User: The target is the transcriptional regulator MraZ from an Erysipelotrichia bacterium.

Target sequence: MWKGGEKSMFSGQYQHNLDAKGRIAVPAKFRNELGDIAVVTRHVDGCLSIFSQQTWDIEEKRLYSLDRNKKAVRLLIDFKLSKLYKLSFDAQGRINLPTELIEVANLEKECVFTGALDEIKLWSKEAWDNREQQIENIDMAEMIEGL

Starting binder: SSKEAQMEFLEAIVELMEGTEVPESLKQKLEEILKLREELSDEKFQGKLVEYIEELIEIDEEQAQ

Here is the predicted structure of the unmutated complex.
Amino acid sequence: MWKGGEKSMFSGQYQHNLDAKGRIAVPAKFRNELGDIAVVTRHVDGCLSIFSQQTWDIEEKRLYSLDRNKKAVRLLIDFKLSKLYKLSFDAQGRINLPTELIEVANLEKECVFTGALDEIKLWSKEAWDNREQQIENIDMAEMIEGL
Amino acid sequence: SSKEAQMEFLEAIVELMEGTEVPESLKQKLEEILKLREELSDEKFQGKLVEYIEELIEIDEEQAQ
């Protein structure tokens, strides 16, 4: 199996519970692809993003390449890095989410991990159910008809 | 405050747009985001502005080539 320089690929969904101490088990299949640490930050869709260190290194290099004399670039960097945490797994395969991340994603006891190519998303069950329902309610006939 | 942060993002968007040849589709996208302000929480609206900034930065970088 080839691993050097390869992008992580995540797919599927898994429901796990967040405990009272802020710990949540990462699905073994996802943990195997993440390696030793999970890089966790907020996502614009109201969930958390979880990256492998390799995937995050690529994004970090991109951010370094931007012109920081532009205010928009500095604000983007502040947004992405101010709530970024690098978390290790305990013996049970759990990460311990800082309260700040639990709050920004409105996580409750029931959570859903979803694979999204080079990242994992972590949602409250309620937020994920709403997202799935929106997808199922898209009127594809009207969208095609407008062609 | 979150309102102050939103204003900073909007000001940064306007500033970047002044130095960038922004496609009309992207200008219209900003208008749609602004219409969502009262429907979204402060955090979700800020997220939309950040996403828009990323798109603008990408266009700006392409034009610098």

Advisor: All structures and binding effects discussed here are computed predictions, not measurements.

User: The first trial is A64N, in binder helix 3, where A64 has no steady target contact. Is it an improvement?

Advisor: No, it is predicted to be on par. N64 makes no steady contact either, so the starting design remains the current lead.

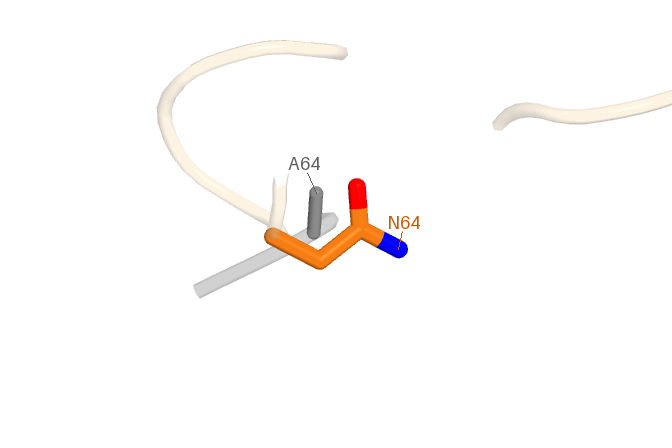
A64N, with no target residue near enough to draw; close-ups show old side chains in gray, new ones in orange and target residues in blue. Here and below, any dashes link polar atoms that lie close in one sampled model; the text counts only contacts that most of the models share.

User: Next is A12D/L16F, in helix 1. A12 rests on target K71 and A72, while L16 grazes K70 and A72. Beneficial, detrimental or neutral?

Advisor: Strongly detrimental in the prediction, with no reliable placement on the target. Aspartate may be too large and polar for the spot against target A72, but the two effects cannot be separated.

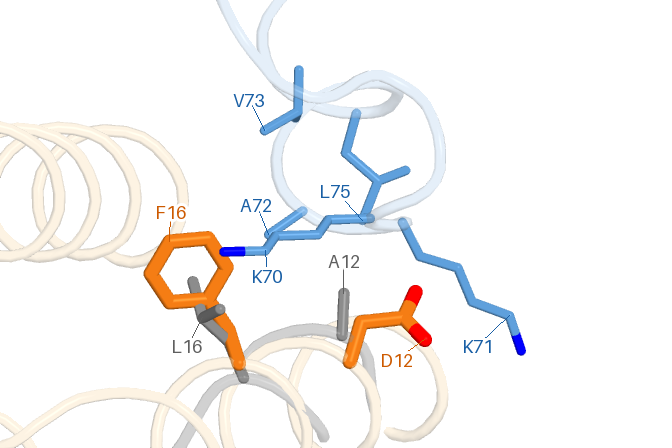
A12D/L16F with target K70, K71, A72, V73 and L75.

User: In E8Q/E11I/D60L, E8 brushes target K71 and L75, while E11 and D60 form salt bridges with K71 and K70, respectively. Would you expect a looser hold?

Advisor: Yes, a much looser one is predicted, and the binding mode becomes uncertain. Removing three negative charges beside two target lysines probably costs electrostatic attraction.

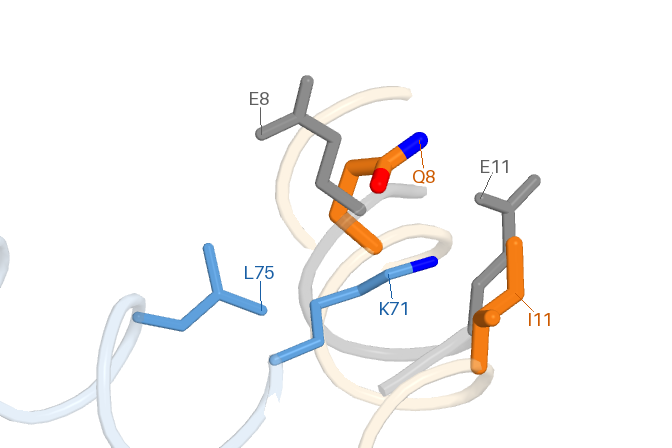
E8Q/E11I with target K71 and L75.

User: What about A12G/E61Q? A12 sits against target K71 and A72, and E61, in helix 3, skims L66. Weaker or stronger?

Advisor: Stronger, by the prediction, and it becomes the current lead. G12 only grazes K71 and A72, and Q61 lightly meets target S65 and L66. Binder E8 gains a salt bridge with K71 and packing on L75, while E15 gains a hydrogen bond to the K71 backbone. Glycine may let helix 1 settle closer, though neither substitution is isolated.

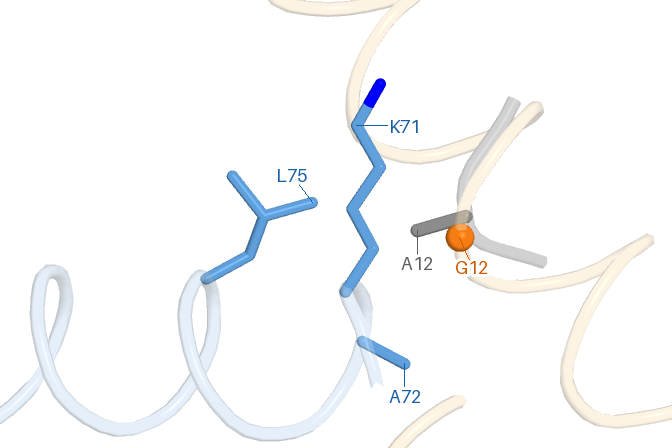
A12G with target K71, A72 and L75.

User: In G12A/E15D/I53L, G12 grazes target K71 and A72, E15 bonds to the K71 backbone, and I53, in helix 3, lies on A72. My colleague expects poorer binding. Do you?

Advisor: No, predicted binding is comparable, so the current lead stays. A12 and L53 both pack on A72. The shorter D15 loses the hydrogen bond, and binder E8 and L16 lose their lysine contacts. New contacts may compensate: binder I57 meets target A72 and L76, and E58 pairs with R62.

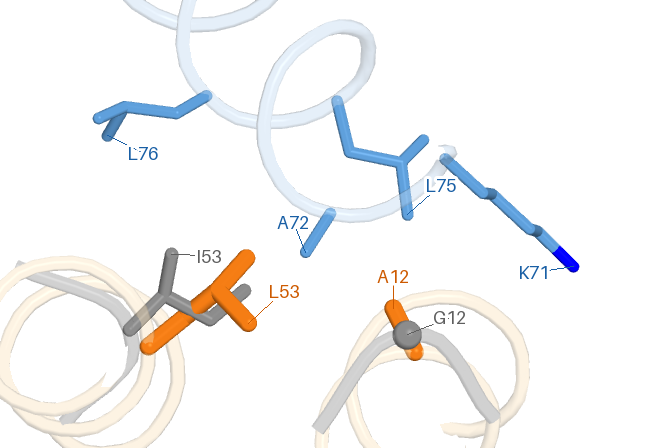
G12A/I53L with target K71, A72, L75 and L76.

User: F9 in helix 1 leans on target L75. Does F9Y improve on the current lead?

Advisor: No, it is modelled as level and is not kept. Y9 also packs on L75, suggesting that the ring does the work and the hydroxyl adds little.

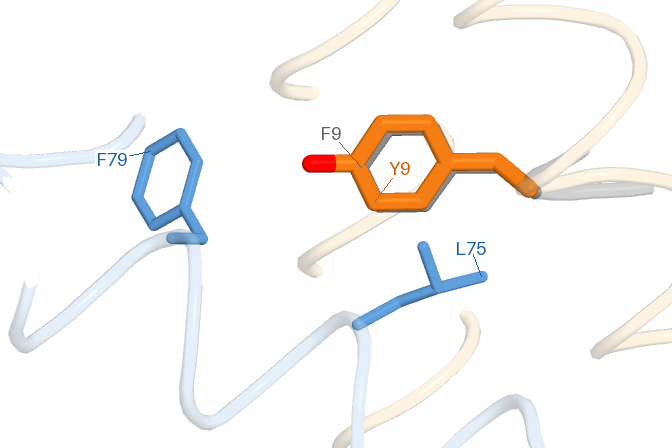
F9Y with target L75 and F79.

User: Now L16R/E54D. L16 packs against target K70 and A72. E54, in helix 3, bridges to R62 and K80, touches L76 and lies near the like-charged E59. How would you label it?

Advisor: Highly detrimental, as computed, with no dependable bound arrangement. Arginine brings positive charge toward target K70, and aspartate may be too short for both salt bridges. Either could be responsible.

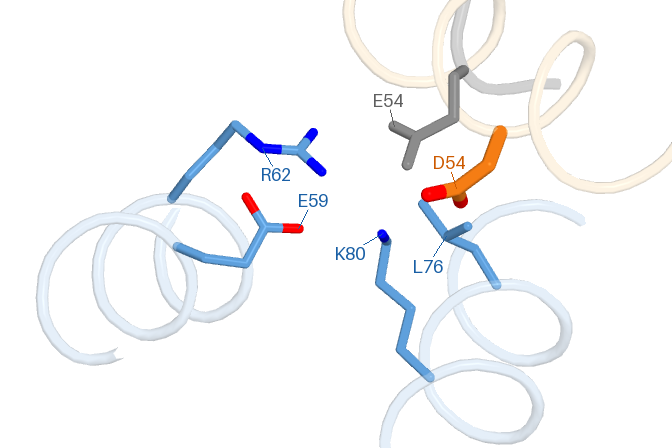
E54D overlaid on the current lead's pose, with target E59, R62, L76 and K80.

User: I59 in binder helix 3 has no lasting target contact. Would I59V loosen the hold?

Advisor: No, the predicted hold is about the same. V59 also stays off the interface, and the current lead stands.

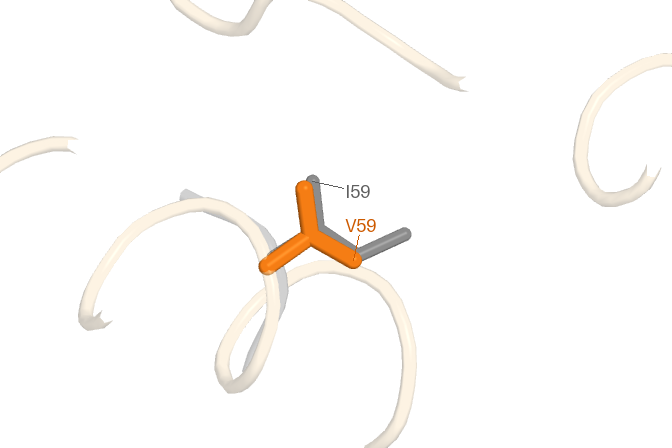
I59V, with no target residue close enough to show.

User: In G12L/E15W/I57S, G12 skims target K71 and A72, E15 bonds to the K71 backbone, and I57, in helix 3, rests on L66 and V73. Weaker or stronger?

Advisor: Far weaker, most likely, as the prediction finds no convincing fit. Leucine and tryptophan may crowd the target around K71, while serine gives up a hydrophobic contact.

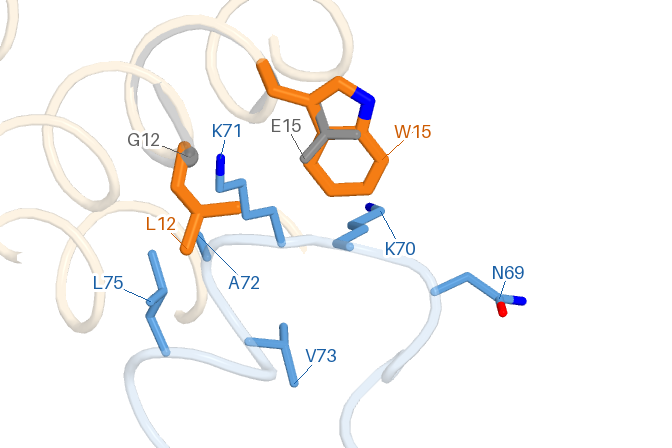
G12L/E15W overlaid on the current lead's pose, with target N69 through V73 and L75.

User: Consider K29Y/I53L/Q61E. K29, in helix 2, has no steady target contact, I53 sits on target A72, and Q61 brushes S65 and L66. Is my colleague right to expect poorer binding?

Advisor: Yes, that is the prediction. Y29 stays off the target, L53 reaches A72, L75 and L76, and E61 packs on L66. Binder I57 adds A72 and L76, but E15 loses its hydrogen bond. That bond also vanishes in G12A/E15D/I53L without a net penalty, so the contacts do not settle the cause.

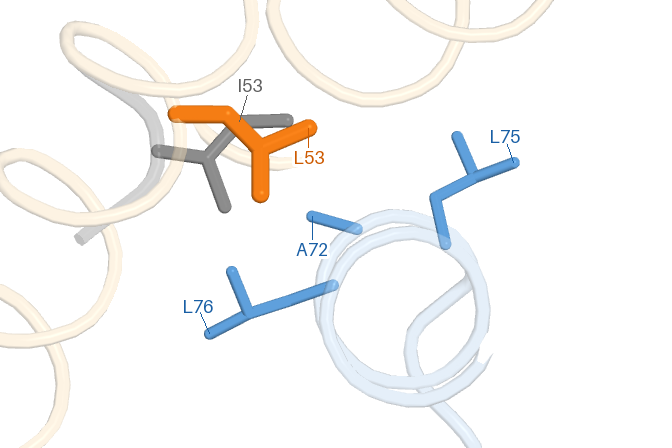
I53L with target A72, L75 and L76.

User: In E8P/V50N, E8 pairs with target K71 and touches L75, while V50, in helix 3, packs on V44 and F79. Is this an improvement?

Advisor: No, it is a large predicted step backward, with no trustworthy docking. Proline removes the charge and may distort helix 1, while asparagine puts a polar group on a hydrophobic patch.

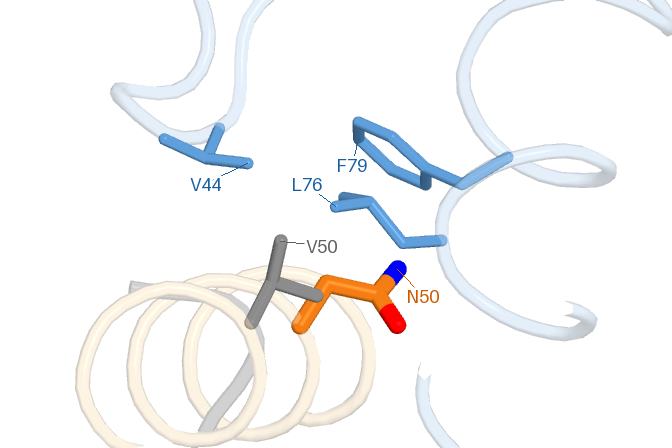
V50N with target V44, L76 and F79.

User: Next is G12M/G47V/V50L. G12 grazes target K71 and A72, G47 in helix 3 grazes V44, and V50 rests on V44 and F79. Which label fits?

Advisor: Severely detrimental in the model, which cannot place the binder with confidence. All three side chains grow, so crowding is plausible. Each variant with something larger than alanine at position 12 fares badly, though always alongside other substitutions.

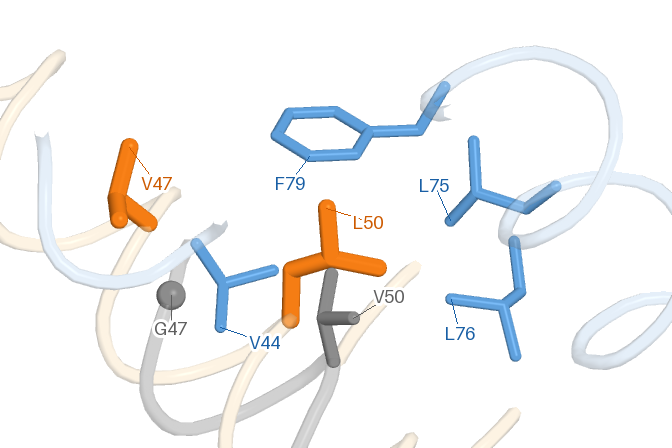
G47V/V50L with target V44, L75, L76 and F79.

User: Would G47V alone, replacing the glycine that skims target V44, loosen the hold?

Advisor: Yes, it is predicted to, though less than the triple substitution. V47 packs on target V44 and F79, but binder V50 loses V44. The added bulk seems to displace an existing contact.

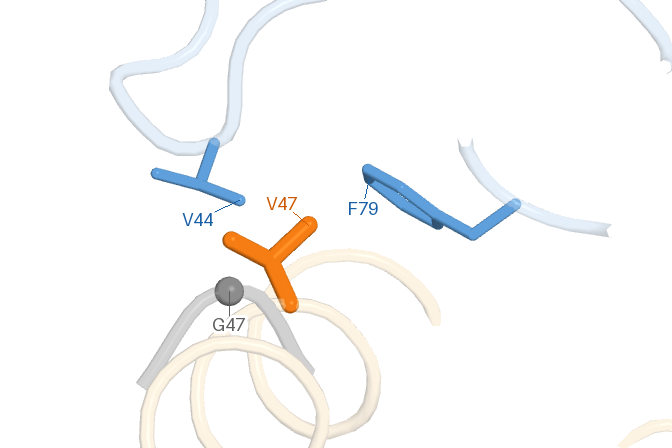
G47V with target V44 and F79.

User: L16 lies against target K70 and A72. Is L16Y weaker or stronger?

Advisor: Stronger, according to the prediction, making it the current lead. Y16 keeps both contacts, although binder I57 loses target V73. The ring may offer a broader surface to the hydrocarbon stretch of K70. This also makes aspartate the likelier problem in A12D/L16F.

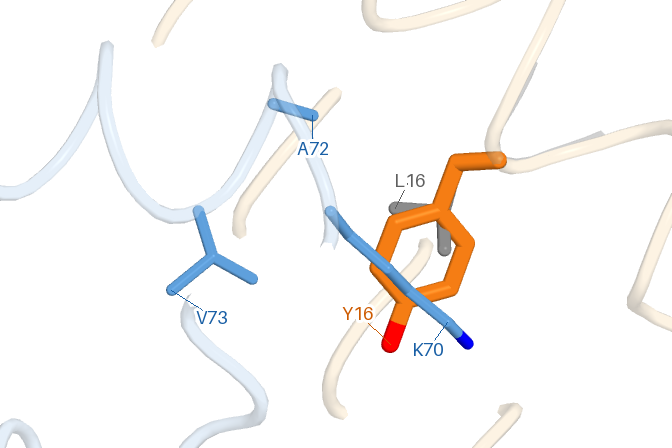
L16Y with target K70, A72 and V73.

User: In M7E/F9Y/K44L, F9 rests on target L75, while M7 in helix 1 and K44 in helix 3 have no steady target contact. My colleague expects poorer binding. What do you think?

Advisor: Predicted binding is stronger, and all three substitutions enter the current lead. E7 stays off the target, Y9 keeps L75, and binder L44 now packs on target D45. Since F9Y alone was neutral, that contact is a plausible contributor, as is a more negative binder facing a lysine-rich site.

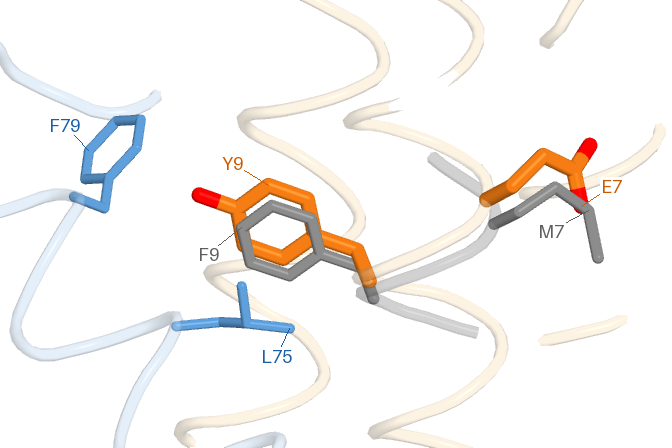
M7E/F9Y with target L75 and F79.

User: In E8L/E51L/E54H, E8 pairs with target K71 and touches L75, and E51 in helix 3 brushes V44. E54 bridges to R62 and K80 and touches L76. Is it an improvement?

Advisor: No, it is a major predicted setback. L8 packs on L75, L51 on V44 and H54 on L76, but all three salt bridges disappear, and binder L44 loses target D45. The packing apparently cannot replace the charge pairs, even with the repulsion from target E59 relieved.

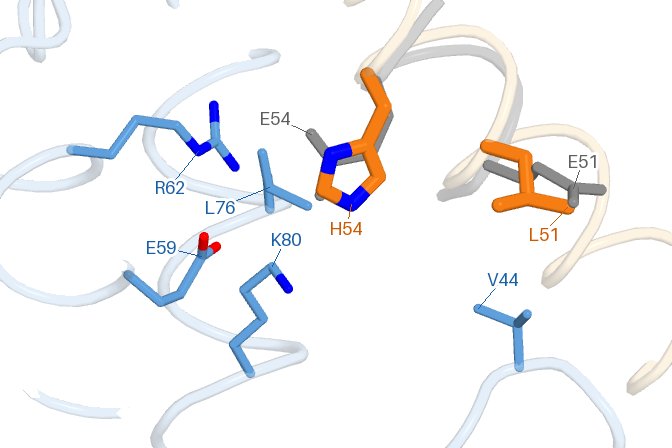
E51L/E54H with target V44, E59, R62, L76 and K80.

User: Which design is best overall?

Advisor: The one carrying M7E/F9Y/A12G/L16Y/K44L/E61Q. It is predicted to bind far better than the start, with a confidently modelled interface.

Final binder: SSKEAQEEYLEGIVEYMEGTEVPESLKQKLEEILKLREELSDELFQGKLVEYIEELIEIDQEQAQ

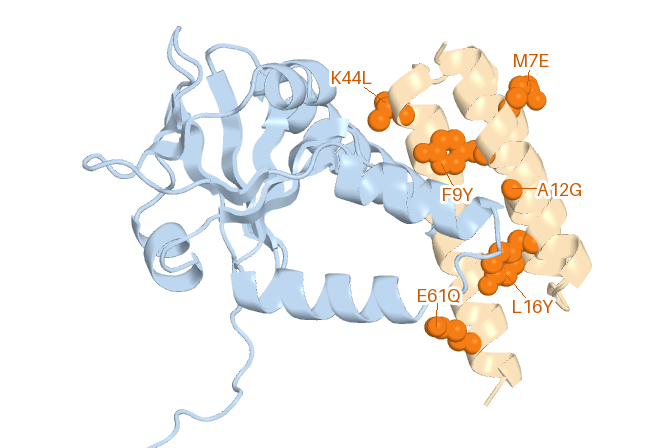
The final complex, with the target in pale blue, the binder in pale orange and side chains that differ from the start as orange spheres.

User: What does this target want from a binder?

Advisor: The predictions favor glutamates around a hydrophobic center, presented by helices 1 and 3. Binder E8 and E11 pair with target K71, E15 bonds to its backbone, and E54 pairs with R62 and K80.

They favor aromatic rings at binder position 9, against target L75, and position 16, where tyrosine meets K70 and A72. Binder V50, I53 and I57 supply aliphatic packing on target V44, F79, A72, L66 and V73. At the edge, binder L44 meets target D45 and Q46 meets F79. Small residues suit the tight spots: glycine or alanine at binder position 12, and glycine at 47.

The predictions disfavor added bulk at those two spots, removing or shortening the salt-bridging glutamates, polar residues at 50 or 57, arginine at 16 and proline at 8. Apart from G47V, those warnings come from combined substitutions, so each individual cost remains uncertain.